# Mutating a minibinder against an MmcQ/YjbR family protein

The target is an MmcQ/YjbR family DNA-binding protein from an unclassified Blastococcus: MLTWDDVATACLALPGTTEAVSSRGRRRWLVRGKTFVRDRPLHLTDLAELGDAAPTGPILVAYLPDEGARRAMVAAEPEVYFTTAHFDGQPIVQARLEALDARSLTELIAEAWASRAPRGLLGEHPIEEA

The starting design is a 93-residue helical minibinder: SEEMAEVDELIKKAERLVEKLKDSDDEELRQEITAVIEEIAEALAKLRKKLASASGASRRQIKKRISPLIRFFKQLRRFRRRWRRLRERRARR

Computed backbone of the complex, before any changes:
Amino acid sequence: MLTWDDVATACLALPGTTEAVSSRGRRRWLVRGKTFVRDRPLHLTDLAELGDAAPTGPILVAYLPDEGARRAMVAAEPEVYFTTAHFDGQPIVQARLEALDARSLTELIAEAWASRAPRGLLGEHPIEEA
Amino acid sequence: SEEMAEVDELIKKAERLVEKLKDSDDEELRQEITAVIEEIAEALAKLRKKLASASGASRRQIKKRISPLIRFFKQLRRFRRRWRRLRERRARR
């Protein structure tokens, strides 16, 4: 099972990435000051919306290049990815950390980083993605 | 059915695009990536809705189509990411 340390390792391996921690211990990762992945527990409104379907484990939030990517990920793998009204209109997906495997986490993080990184920094990332 | 035939055509369209992208970084192909990703997202949403109320052989037929759509969706996202990085690398040199 993946941990937040596994997430941190994958995020911090990417250029220009730093970690910030909130006063409540919630970790997030930024590329040149822009958050691309974060530990984001469900809020009360999310829990009310999801009802009995609400996941109980740690929730990862990741930025995506567009809403089409979000919709397709949720449709393809609803046991892993979901969204709530809080994020309507934003290219952001919520993921159950317990449902991700290492490869899916690495790909999600790489895509999130690329969606938020400044253009110059994108050219520094290795072309090979496996 | 007509809806499943449309999905089958989308799968073929996605497959052809992925094959072209292996050998080319043409700008027109890049624009097509985004359009096909959106089509796949719509198709997957419809298929998942049908899957929720389907049983037996109908479920198998729907799942048979979801699998390749997910595969091509992931491949197209990788190509779009790779292309953007290559463009930025060329622009910096």

The site has two main parts. One is the target's alanine-rich helix around A72 and A76, flanked by D66 and E77. The other runs from the acidic E107 and E111 into a tail bearing L122, H125 and I127. The binder meets them with its second and third helices. Every structure here is computed, and every effect is a model's estimate of the interface, not a measurement. Mutated positions always belong to the binder.

Mutant 1. Is R to P at position 48, with R to W at position 81, beneficial, detrimental or neutral? Prediction: detrimental. R48, on helix 2, hydrogen-bonds to the backbone of target A75 and A76, while R81, on helix 3, forms a salt bridge with target E111. The mutant cannot be placed reliably on the target. Proline strains helices and tryptophan has no charge, so either could be responsible.

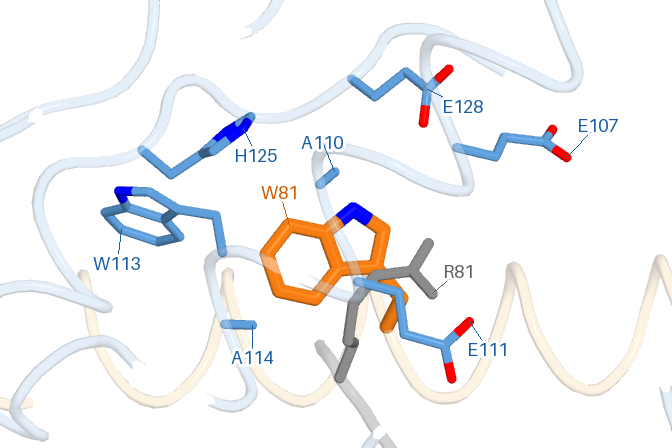
R to W at position 81 near target E107, E111 and A114, with the old side chain gray, the new one orange and target residues blue. Here and below, any dashes link polar atoms that lie close in one sampled model; a bond that most other predictions lack is treated as absent in the text.

Mutant 2. How do E to L at position 38 and L to I at position 44 affect binding? Prediction: binding is essentially unaltered. Position 38 trades a salt bridge with target R71 for a glancing contact with G68. Position 44 shifts from target A72 to A75 and keeps A76. The alanine patch seems to accept either hydrophobic shape, but the starting design stays.

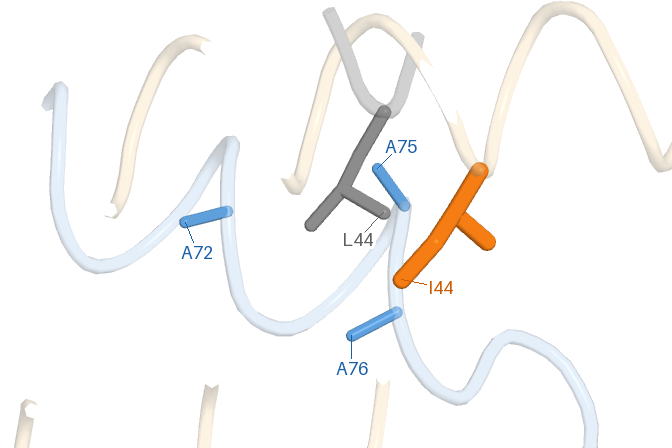
L to I at position 44, with target A72, A75 and A76.

Mutant 3. Does R to T at position 77 make a better binder? Prediction: yes, it is predicted better. R77 lies against target M73 and pairs with E111, whereas threonine only grazes E111. However, the binder's R80 now pairs with E111, and R81 adds a bridge to E107. Shortening one of several clustered arginines may let the others settle. This becomes the best design so far.

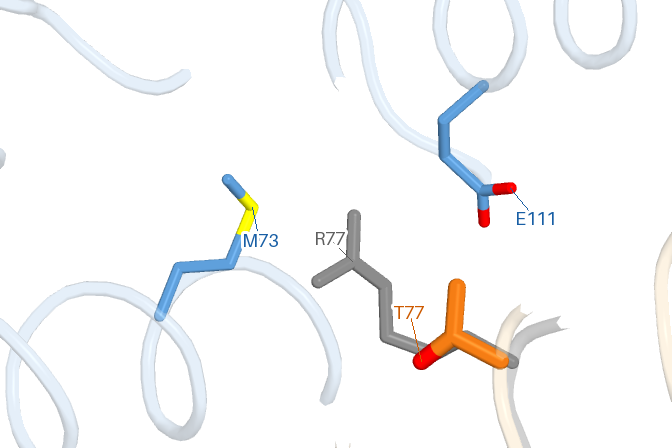
R to T at position 77, with target M73 and E111.

Mutant 4. Would I to L at position 70 outcompete the best design so far? Prediction: no, it would plausibly lose by a wide margin. I70, on helix 3, rests on target A76, and with leucine the model finds no convincing complex. Isoleucine's branching may matter here, though one contact hardly explains so large an effect.

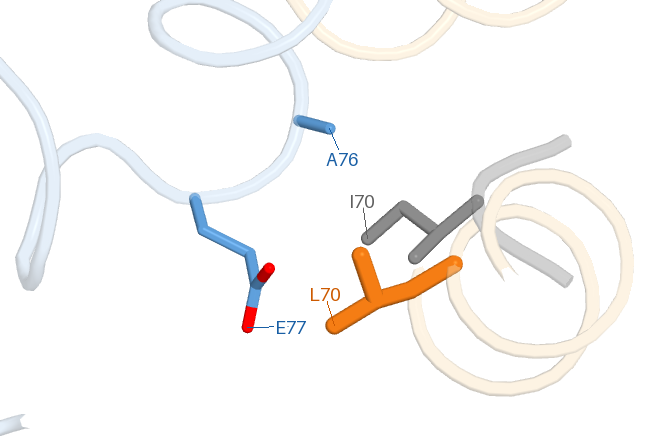
I to L at position 70, with target A76 and E77.

Mutant 5. With R to M at position 81 and R to Y at position 92, does binding drop? Prediction: yes, it is expected to drop steeply. R81 bridges target E107 and E111, and R92 pairs with E124. Neither replacement is charged, and no dependable binding mode emerges. Losing R81 is a suspect for the second time, but again it does not change alone.

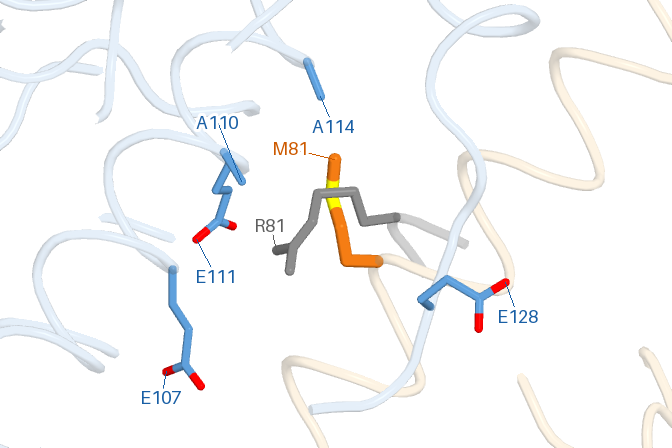
R to M at position 81, with target E107, A110, E111 and A114.

Mutant 6. Which label fits E to Y at position 38: beneficial, detrimental or neutral? Prediction: strongly beneficial. In the best design so far, E38 has no lasting hold on the target. Tyrosine packs against target D66 and G68 and hydrogen-bonds to the G68 backbone. Glycine leaves its backbone exposed, which probably suits a flat ring with a hydroxyl, something the leucine of mutant 2 lacks. The binder's A41 also gains contact with target R71. Y38 is carried forward.

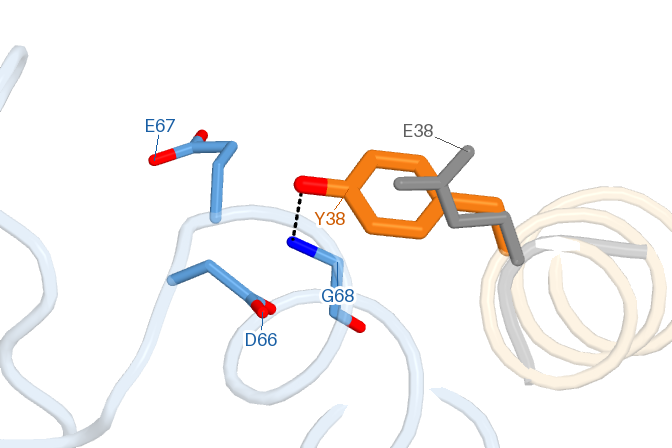
E to Y at position 38, with target D66, E67 and G68.

Mutant 7. What does R to E at position 78 do to binding? Prediction: binding suffers badly. R78 sits near the target's like-charged R103 but forms a salt bridge with E107. With glutamate, the modelled complex becomes uncertain. Pairing with E107 apparently matters more than easing repulsion from R103.

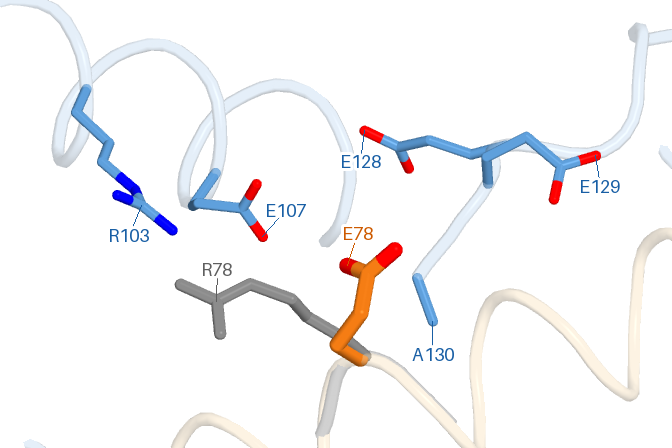
R to E at position 78, laid onto the earlier design's pose, with target R103, E107 and E129.

Mutant 8. Is the mutant with F to V at position 79 and E to D at position 88 the better binder? Prediction: no, it is predicted worse. Position 79 loses a faint contact with target A130. D88 gains hydrogen bonds to the backbone of target G120, L122 and G123, but gives up E88's salt bridge with R119. Farther away, Y38 trades its G68 hydrogen bond for one to D66. The new bonds bring no net gain, and the blame cannot be divided.

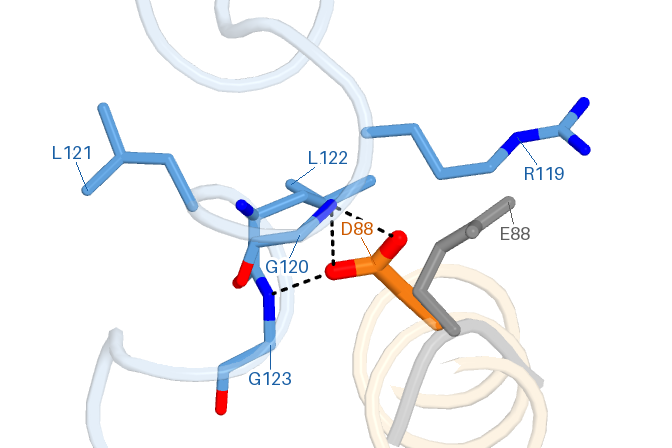
E to D at position 88, with target R119, G120, L122 and G123.

Mutant 9. Would A to R at position 45, plus R to G at position 78, outcompete the best design so far? Prediction: no, it would likely lose heavily. A45 only brushes target A75, R78 holds E107, and the mutant has no trustworthy placement. Losing that salt bridge would fit mutant 7, although glycine also loosens helices and R45 could crowd the interface.

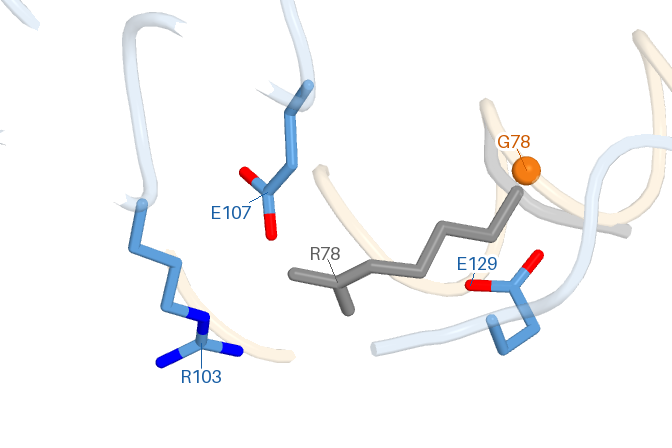
R to G at position 78, with target R103, E107 and E129.

Mutant 10. Suppose we introduce K to Q at position 20 and R to K at position 82. Does binding fall? Prediction: no, it should stay about level. Position 20, on helix 1, makes no sustained target contact either way. K82 touches target I127 more lightly than R82, seemingly at little cost. Neither mutation is kept.

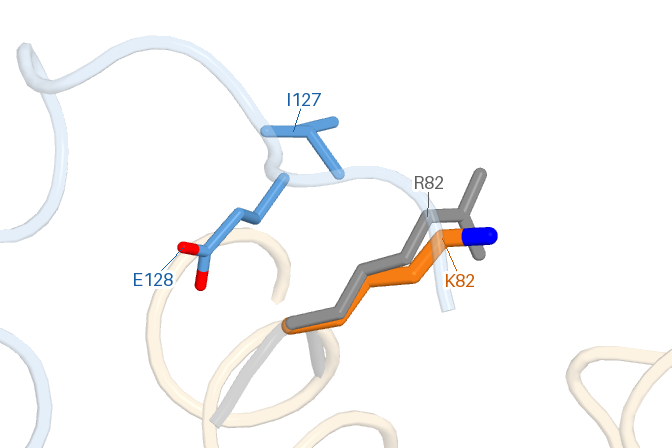
R to K at position 82, with target I127 and E128.

Mutant 11. Are R to K at position 84 and R to L at position 85 together beneficial, detrimental or neutral? Prediction: beneficial. K84 stays against target L122 and adds a hydrogen bond to the A114 backbone. L85 covers target L122 and H125 as arginine does, but without bringing a charge to that largely nonpolar patch. Either could drive the gain, and both join the best design so far.

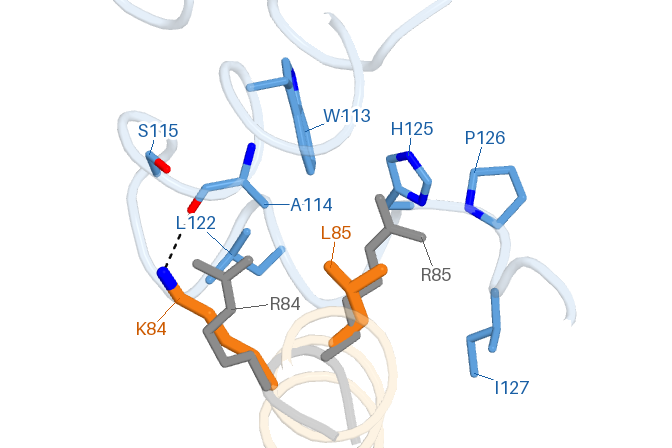
R to K at position 84 and R to L at position 85, with target A114, L122 and H125.

Mutant 12. How does R to K at position 82, now alone, affect binding? Prediction: binding is about unchanged. Lysine keeps the contact with target I127 and adds a salt bridge to E129. An exposed pair at the tail's end may be worth little, and R82 stays.

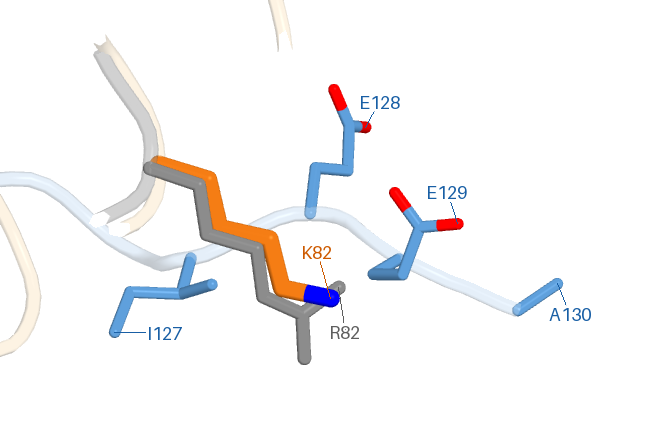
R to K at position 82, with target I127 and E129.

Mutant 13. Do T to R at position 77 and A to R at position 91 give a better binder? Prediction: no, a much worse one. R77 regains target M73 and the E111 salt bridge, while position 91 goes from no steady contact to placing a positive charge near target R119. Y38 also loses its G68 hydrogen bond. Mutant 3 casts suspicion on R77, but repulsion at R91 may contribute.

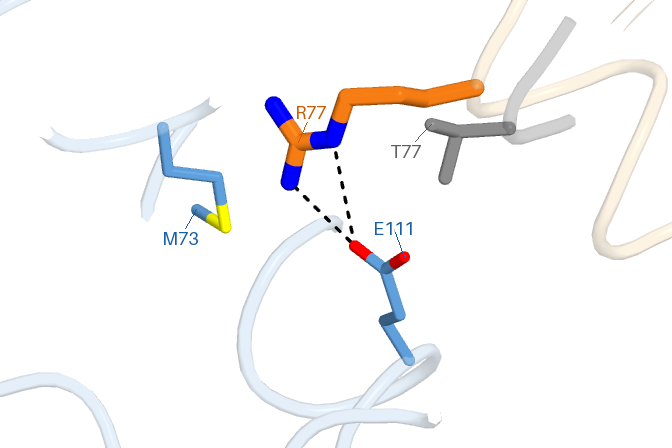
T to R at position 77, with target M73 and E111.

Mutant 14. Would S to K at position 53, with K to H at position 74, outcompete the best design so far? Prediction: no, it would plausibly lose. Position 53 stays off the interface. At 74, a salt bridge with target E77 becomes a hydrogen bond from a shorter, mostly neutral histidine. That is the likelier cause, though it is not tested alone.

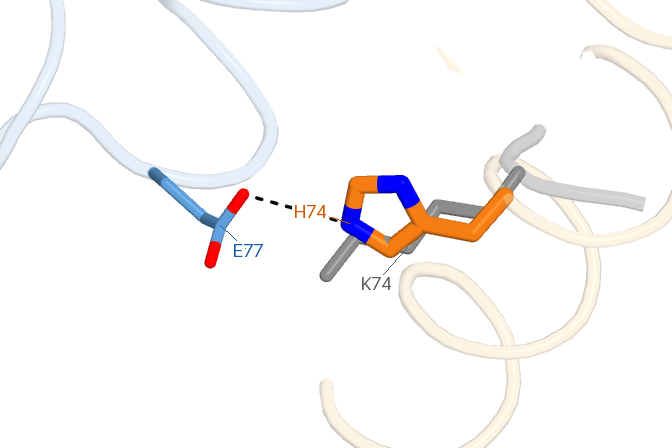
K to H at position 74, with target E77.

Mutant 15. If we make R to K at position 80, does binding drop? Prediction: yes, it is predicted to drop sharply. R80 packs against target P65 and bridges both D66 and E111, while lysine scarcely reaches D66. The charge is the same, so arginine's reach and broad guanidinium group are probably what link the two acids.

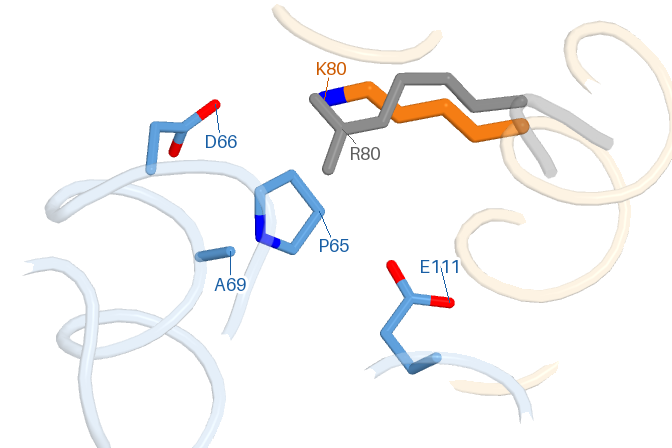
R to K at position 80, with target P65, D66 and E111.

Mutant 16. How should we label A to T at position 41: beneficial, detrimental or neutral? Prediction: detrimental. Both residues touch target R71 and A72, but with threonine, Y38 loses its packing and hydrogen bond at G68. The added bulk may nudge helix 2 out of place.

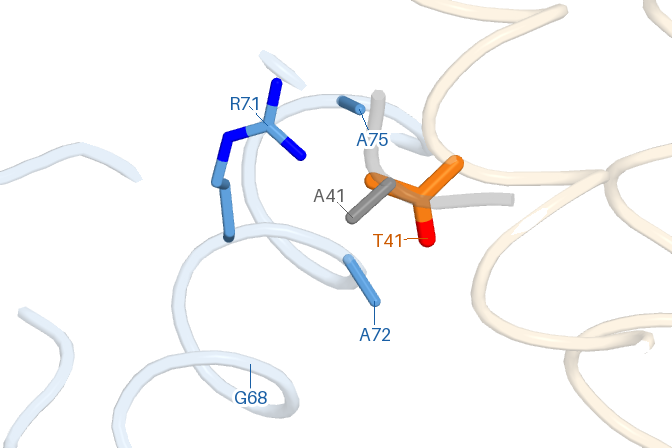
A to T at position 41, with target G68, R71 and A72.

The best design overall is mutant 11, which carries Y38, T77, K84 and L85. Its modelled interface is confident, and it is predicted to bind far better than the start.

Its sequence is: SEEMAEVDELIKKAERLVEKLKDSDDEELRQEITAVIYEIAEALAKLRKKLASASGASRRQIKKRISPLIRFFKQLTRFRRRWKLLRERRARR

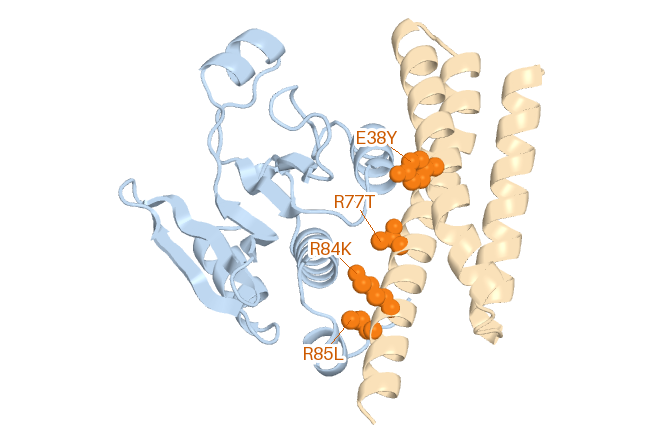
The final complex, with the target pale blue, the binder pale orange and side chains that differ from the start as orange spheres.

So what does this target want? Along its alanine-rich helix, the predictions favor a close fit: binder Y38 at target G68, a small A41 at A72, and isoleucine rather than leucine at 70. Y38's hydrogen bond to G68 disappears in several losing mutants, so it is worth watching.

At the target's acids, they favor arginine at binder positions 78 and 80, with a short threonine at 77. K74, R81 and the backbone-binding R48 also look worth keeping, though none is tested alone. Near target L122 they favor K84 and L85 as a pair, while position 82 accepts arginine or lysine.

The predictions argue against reversing the charge at 78, substituting lysine at 80, adding bulk at 41 and, less certainly, placing a positive charge beside target R119.